Substitutions in a minibinder against a Pseudoalteromonas protein

The target was the bacteriophage CI repressor N-terminal domain-containing protein from Pseudoalteromonas.

Target sequence: MTTDTLKKVDIERAAKKLKDEFGVTSERALSLAMGLSQSAFLNAMNRGSLPYEGIVRACVERGISLDSIFGLQQKHVYSNQLNEPTPKFLHSEEFKNEFIHIDTLVESIMDEVVTKTDLPVERLLAVRKSLRPILVDAAIEYDCDHAIVNAIARSSLKLV

Starting binder: SEEEEEEEEEEEELEIALEALEEVEEEYEGFSPREIIKILLHILSELVSRRVYDIMYDLILEFMERYSQ

Modelled complex:
């Protein structure tokens, strides 16, 4: 078994894991998602390498573990003990605002739907516990579309 | 008493939720930002007590600020 063969498998595996983490399907899209030139991954892989400096920076910024990308191979893969702080600057206001937006939407719709039902208080607590995860998933899937999430809430309430 | 049972249930709820948040804080590097948001929202979805919900909401926001900075 040659060193070049093992390196190729590791490079392809790492690139696949990175595409999964960044939600893209091509090396061009991956390069752009990492703030690199669109040919960065293809050029590096053609040389039997990866754009390691860009990968480390992007993973640190997004809080992606280098072990999750390069792990399973022993030695010379960093543990997740980087000196750099977690990525505090990437998407700072967007990340927090997205959480608040989803929670606010879900709670508002749940209040609208549950308040209109004629259920005893004991049942409302159980219904809320059953309904909320459904609405959270719907809000994420449909980009917080109020009409769609509300329709799902009403349909789900009939089933509970 | 009913008050003691409710307090014990709230304390157990809080303990479970805190453990779940600690797991996220230790392992968030293995998740995308969207996955982290989903996990954090689901922690809140498990809570019946409004008091525990409010406590965890504040703790989650503090985590989000540290993560986002």
């Amino acid at each position: 078994m040659t060193t070049d063969t093992l390196k190729k498998v590791d490079i392809e595996r790492a690139a696949k894991k990175l595409k999964d983490e960044f939600g893209v399907t091509s090396e061009r899209a991956l390069s752009l998602a990492m703030g690199l030139s669109q040919s960065a991954f293809l050029n590096a892989m053609n040389r039997g390498s990866l754009p390691y400096e860009g990968i480390v920076r992007a993973c640190v910024e997004r809080g992606i573990s280098l072990d999750s990308i390069f792990g399973l191979q022993q030695k010379h893969v960093y543990s997740n003990q980087l000196n750099e702080p977690t990525p505090k600057f990437l998407h700072s206001e967007e990340f927090k605002n997205e959480f608040i937006h989803i929670d606010t939407l879900v709670e508002s719709i749940m209040d609208e739907v549950v308040t209109k039902t004629d259920l005893p208080v004991e049942r409302l607590l159980a219904v809320r516990k059953s309904l909320r995860p459904i609405l959270v998933d719907a809000a994420i899937e449909y980009d917080c579309d109020h009409a769609i999430v509300n329709a799902i809430a009403r349909s789900s309430l009939k089933l509970v | 008493s009913e008050e003691e049972e409710e307090e014990e249930e709230e304390e157990e709820e809080l303990e479970i939720a805190l453990e779940a948040l600690e797991e996220v804080e230790e392992e968030y590097e293995g998740f995308s930002p969207r996955e982290i948001i989903k996990i954090l929202l689901h922690i809140l979805s498990e809570l019946v007590s409004r008091r525990v919900y409010d406590i965890m909401y504040d703790l989650i926001l503090e985590f989000m600020e540290r993560y986002s900075q």

All structures and binding effects here were computed, not measured.

The first mutant, with valine in place of the binder's Leu41, aspartate in place of His42 and proline in place of Glu65, was predicted to bind much more weakly than the starting baseline. Leu41, on helix 2, had nestled among target Phe99, Ile102, Asp103 and Val136, while His42 hydrogen-bonded to target Asp137 and Glu65 paired with target Lys96. No reliable pose emerged, and each substitution was suspect: valine has less reach, aspartate could repel Asp137, and proline could disrupt helix 3.

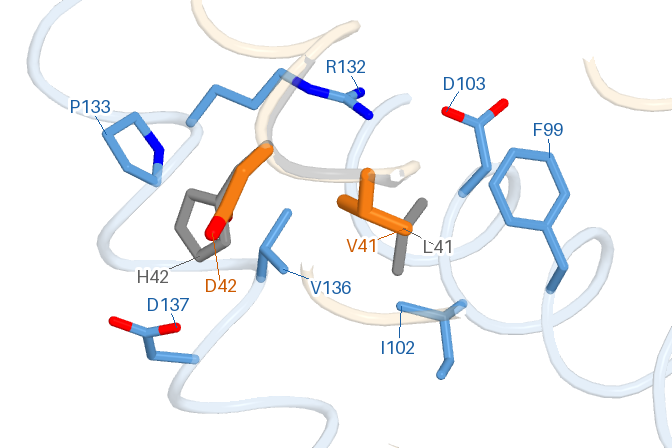
Valine in place of Leu41 and aspartate in place of His42, overlaid on the earlier pose (old side chains gray, new orange), with target Phe99, Val136 and Asp137 in blue. Only one of the repeated predictions is pictured each time, with dashes for its possible hydrogen bonds; the discussion ignores those that don't recur across predictions.

Tryptophan in place of Leu41, aspartate in place of Glu46 and arginine in place of Glu65 ranked far worse. The binder could not be placed with confidence. Glu46 had only grazed target Lys129, so likelier causes were an oversized ring at position 41 or a positive charge facing target Lys96.

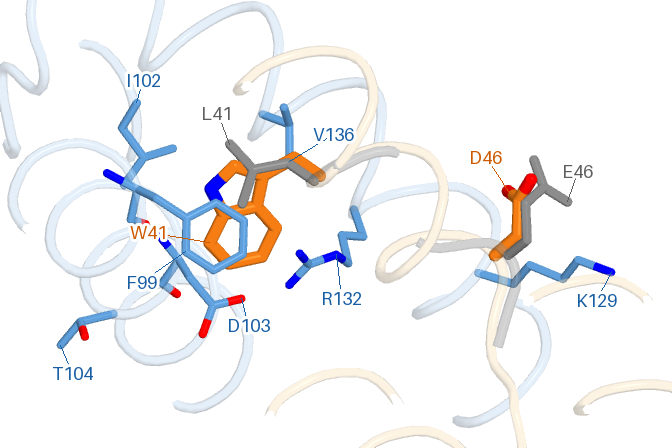
Tryptophan in place of Leu41 and aspartate in place of Glu46, overlaid on the earlier pose, with target Phe99, Ile102 and Lys129.

Phenylalanine in place of Leu44 and arginine in place of Glu46 were predicted to diminish binding sharply. Leu44, also on helix 2, had rested against target Phe99. The new pose was uncertain, but the ring may have crowded that spot, and arginine may have been unwelcome near target Lys129.

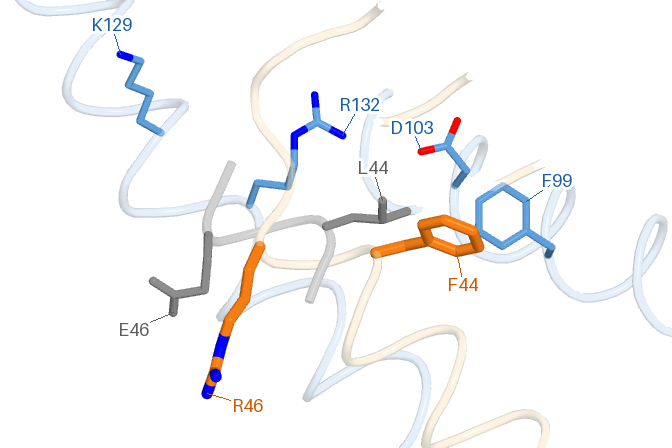
Phenylalanine in place of Leu44 and arginine in place of Glu46, with target Phe99 and Lys129.

With phenylalanine in place of Leu41, asparagine in place of Leu44 and arginine in place of Ser45, the next mutant ranked far worse. It had no dependable pose. Ser45 had hydrogen-bonded to target Arg132 and lain against target Pro133, so arginine there would bring both bulk and a like charge. Replacing the leucines may also have spoiled the packing around target Phe99.

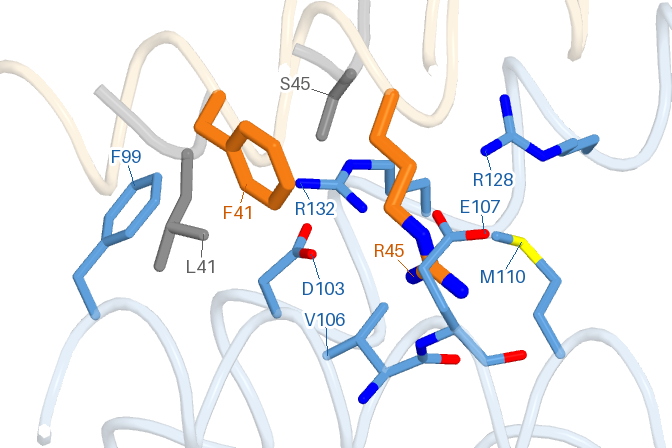
Phenylalanine in place of Leu41 and arginine in place of Ser45, overlaid on the earlier pose, with target Phe99, Asp103 and Arg132.

Arginine in place of Lys38, tyrosine in place of His42 and glutamate in place of Val48 were predicted to boost binding, and this mutant became the baseline. On helix 2, Arg38 kept the salt bridge to target Asp137 and the contact with target Ile140. Tyr42 still lay against target Pro133 and Val136, and now packed against Asp137 as well as hydrogen-bonding to it. In the following loop, Glu48 traded valine's hydrophobic contact with target Leu125 for a salt bridge to target Lys129. The new charge pair and larger ring could both have helped, though the pose also shifted and no substitution was tested alone.

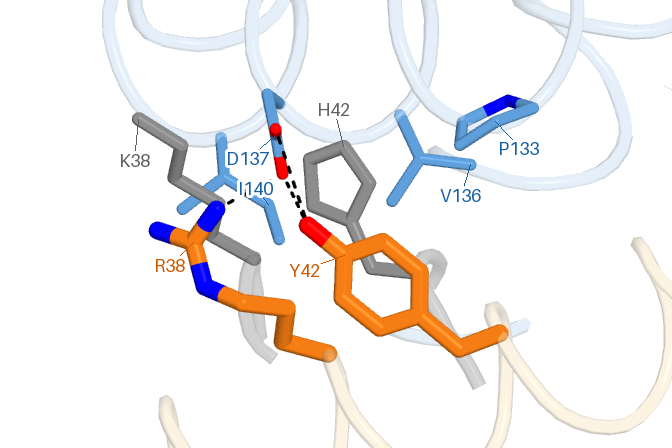
Tyrosine in place of His42 and arginine in place of Lys38, with target Pro133, Val136, Asp137 and Ile140.

Alanine in place of both Glu22 and Glu46, plus glycine in place of Leu41, was predicted to be strongly deleterious. Glu22, on helix 1, had no lasting target contact and Glu46 hardly any. The lack of a convincing pose therefore probably traced to glycine, which would empty the leucine's hydrophobic site and loosen the helix.

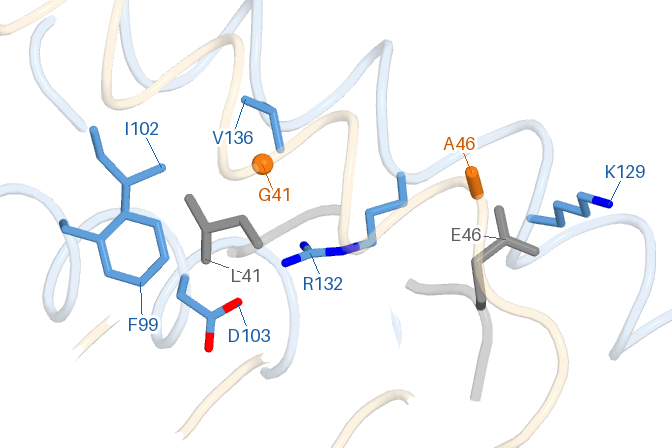
Glycine in place of Leu41 and alanine in place of Glu46, with target Phe99, Ile102, Lys129 and Val136.

Next came alanine in place of Pro33 and glutamine in place of Ser45, which ranked far worse. Pro33, early in helix 2, had touched target Phe95. Alanine may have weakened that contact, or glutamine may have been too long to copy serine's hydrogen bond to target Arg132, but the pose was too uncertain to tell.

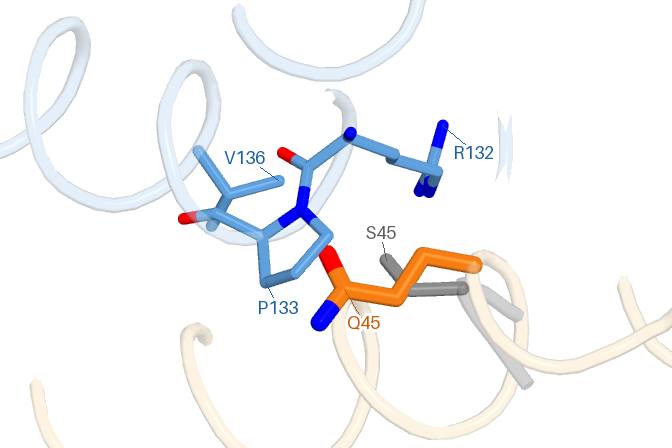
Glutamine in place of Ser45, overlaid on the earlier pose, with target Arg132, Pro133 and Val136.

A mutant with methionine in place of Arg34 and isoleucine in place of Met64 was predicted to bind more tightly and took over as the baseline. Arg34, on helix 2, had leaned on target Phe89 and Ile140 with its charge close to target Lys75. Methionine kept that packing and reached target Glu98, plausibly relieving a repulsion too. On helix 3, Ile64 met target Phe95, Lys96 and Phe99 as before, though it may have fitted them better. Binder Pro33 lost contact with Phe95.

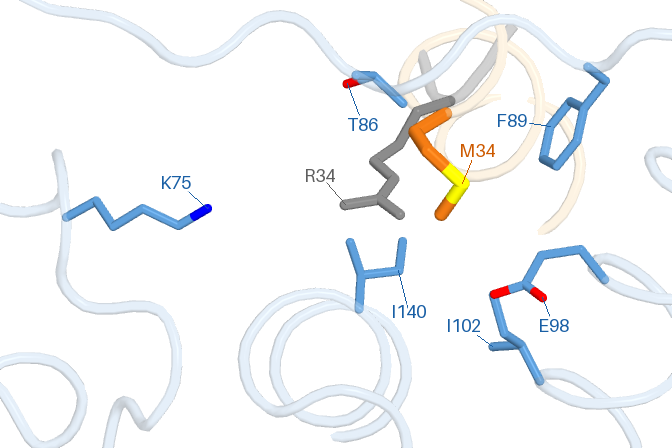
Methionine in place of Arg34, with target Lys75, Phe89, Glu98 and Ile140.

Arginine in place of Ile39, glycine in place of Leu40 and phenylalanine in place of Tyr57 together ranked better and were carried into the baseline. Position 39 had no steady partner before or after, Gly40 nearly gave up leucine's contact with target Phe99, and Phe57, on helix 3, sat against target Phe99 and Asp103 as tyrosine had. Elsewhere, binder Pro33 regained target Phe95 and Glu65 settled against target Lys96, while Met34 left target Glu98. These contacts did not clearly explain the gain.

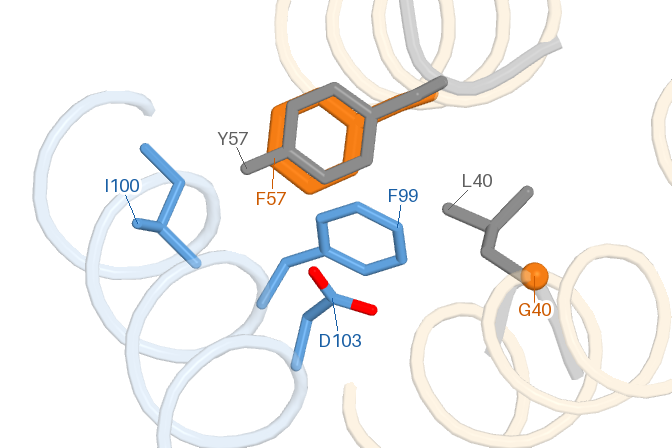
Phenylalanine in place of Tyr57 and glycine in place of Leu40, with target Phe99, Ile100 and Asp103.

Lysine in place of Leu44 and histidine in place of Tyr53 were predicted to diminish binding greatly. Lys44 exchanged packing against target Phe99 for a salt bridge to target Asp103. Tyr53, on helix 3, had hydrogen-bonded to target Asp103 and Arg132, whereas histidine merely brushed Arg132. That arginine also lost its hydrogen bonds to binder Ser45 and the Leu41 backbone. The salt bridge apparently could not replace this network.

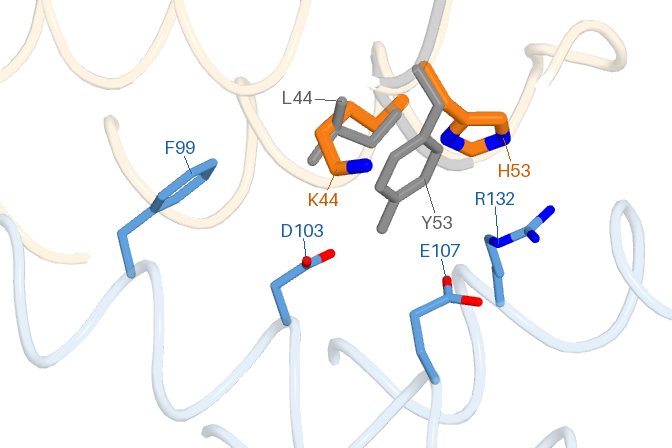
Lysine in place of Leu44 and histidine in place of Tyr53, with target Phe99, Asp103 and Arg132.

Putting arginine in place of both Ser32 and Glu65, and alanine in place of Arg38, gave a mutant predicted to bind far more weakly. Loop position 32 still had no regular partner. Ala38 lost the salt bridge to target Asp137 and most of the contact with target Ile140, and both Arg65 and Ile64 parted from target Lys96. Losing the charge pairs was the likely cost.

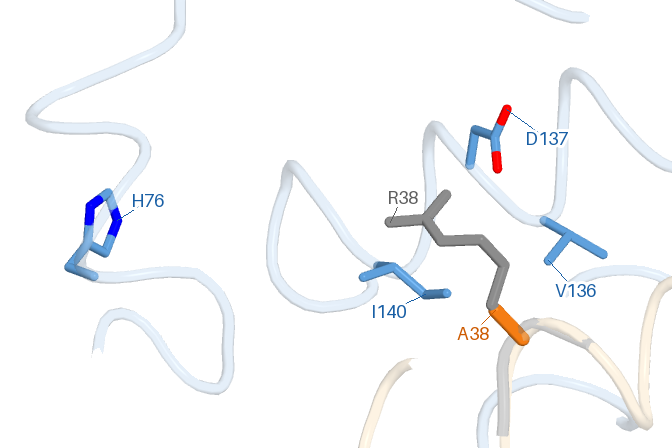
Alanine in place of Arg38, with target Asp137 and Ile140.

Phenylalanine in place of Met34, glutamine in place of Tyr53 and leucine in place of Ile60 ranked much worse. Phe34 held target Ile140 but swapped target Phe89 for Glu98, and Leu60 stayed on target Phe99. Gln53 disengaged, the Leu41 backbone lost its bond to target Arg132, and binder Leu44 and Ser45 slipped off target Phe99 and Pro133, respectively. This again suggested that tyrosine's reach helped organize the region.

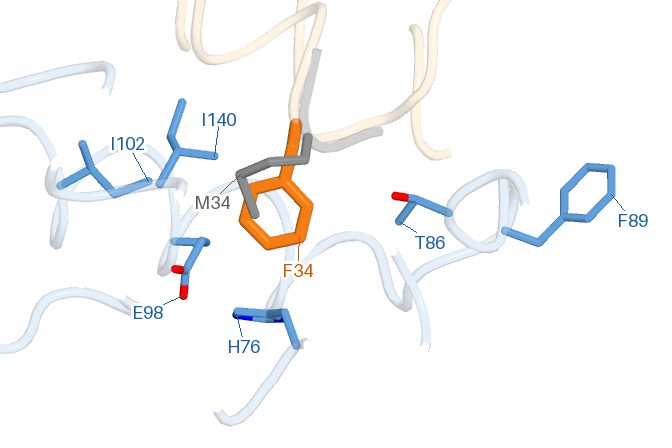
Phenylalanine in place of Met34, with target Phe89, Glu98 and Ile140.

On helix 3, lysine in place of Leu59, methionine in place of Ile64 and alanine in place of Ser68 were predicted to be roughly neutral, so the baseline stood. Position 59 remained outside the interface. Met64 kept target Phe95 and Phe99 but lost Lys96, Ala68 kept target Ser92 but lost Phe95, and binder Ile37 picked up target Phe89. Tolerance of methionine here hinted, without proving it, that the earlier gain owed more to Met34 than to Ile64.

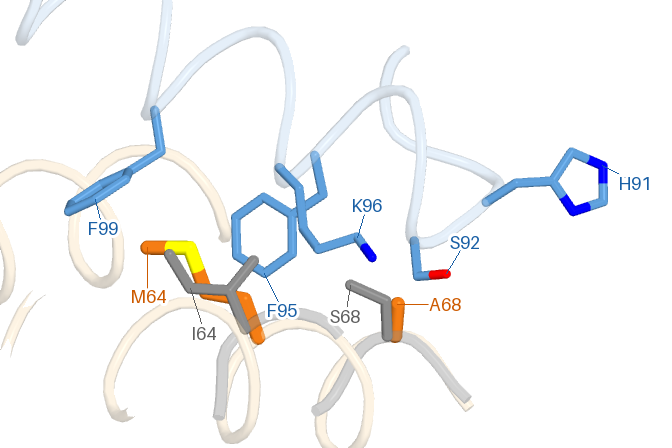
Methionine in place of Ile64 and alanine in place of Ser68, with target Ser92, Phe95, Lys96 and Phe99.

Histidine in place of Tyr53, paired with lysine in place of Leu61, was predicted to be highly deleterious. Lys61 retained leucine's contacts with target Lys96, Phe99 and Ile100, although its charge may have suited them poorly. His53 made no stable contact, and the Leu41 backbone again lost its bond to target Arg132, pointing to the missing tyrosine. Binder Ser45 also left target Pro133, and Ile64 left target Lys96.

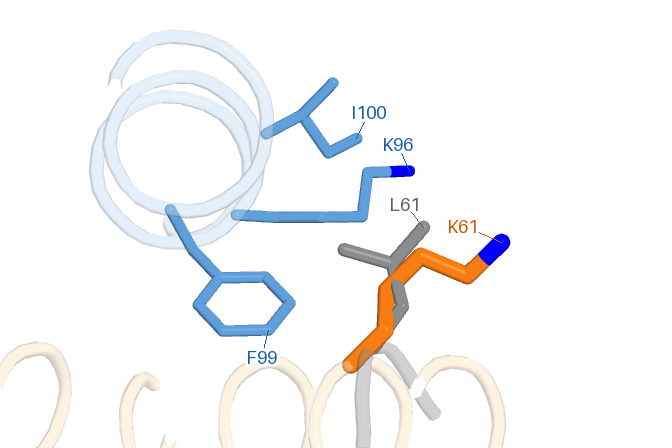
Lysine in place of Leu61, with target Lys96, Phe99 and Ile100.

With lysine in place of Met34 and tryptophan in place of Ser45, the binder was predicted to bind much more weakly. No trustworthy pose was found. Lysine returned a charge to the position facing target Phe89 and Ile140, and tryptophan probably could not fit where serine had met target Arg132 and Pro133.

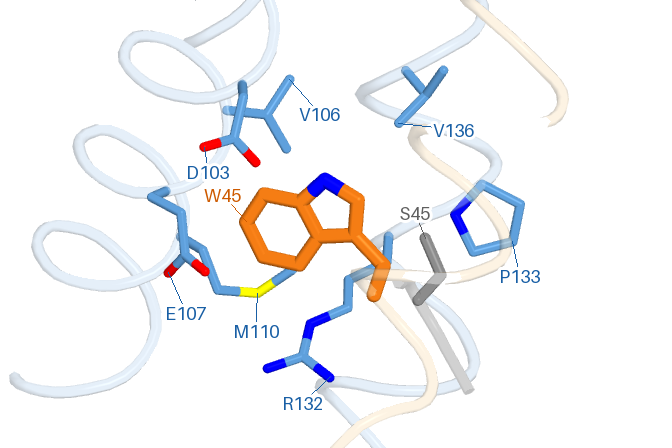
Tryptophan in place of Ser45, with target Arg132, Pro133 and Val136.

Tyrosine in place of Ser32, leucine in place of Ser45 and arginine in place of Phe57 ranked far worse. The binding mode was unresolved. Ser32 had not engaged the target, so suspicion fell on leucine, whose side chain cannot hydrogen-bond to target Arg132, and on the loss of aromatic packing against target Phe99.

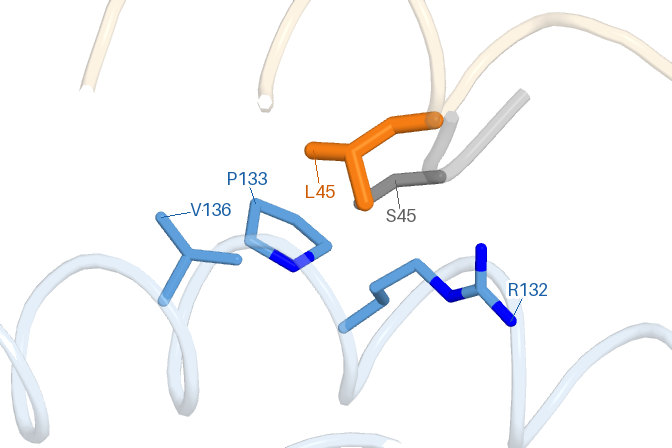
Leucine in place of Ser45, with target Arg132, Pro133 and Val136.

The best design overall carried Met34, Arg38, Arg39, Gly40, Tyr42, Glu48, Phe57 and Ile64. It ranked far better than the start and had a confidently predicted interface.

Final binder: SEEEEEEEEEEEELEIALEALEEVEEEYEGFSPMEIIRRGLYILSELESRRVYDIMFDLILEFIERYSQ

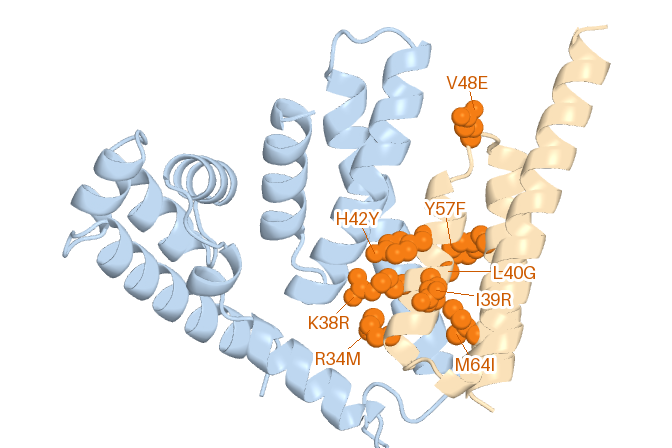
The final complex, with the target pale blue, the binder pale orange and side chains that differ from the start as orange spheres.

The predictions favored a hydrophobic face on binder helices 2 and 3, with Ile37, Leu41, Leu44, Phe57, Ile60, Leu61 and Ile64 gathered around target Phe99. Beside it, they favored a small hydrogen-bonding serine at 45 against target Arg132 and a tyrosine at 53 bridging target Asp103 and Arg132. Around the edge, the preferred binder matched the target's chemistry: Arg38 and Tyr42 for target Asp137, Glu48 for target Lys129, Glu65 for target Lys96, and uncharged Met34 for target Phe89 and Ile140.

Binder positions 39, 40, 59, 64 and 68 tolerated change. Every mutant that replaced Leu41, Leu44, Ser45, Tyr53 or Glu65 ranked far worse, though always alongside other substitutions. With that caveat, the predictions argued against resizing those leucines or making them polar, adding bulk at 45, shortening the side chain at 53, or breaking the salt bridges at the edge.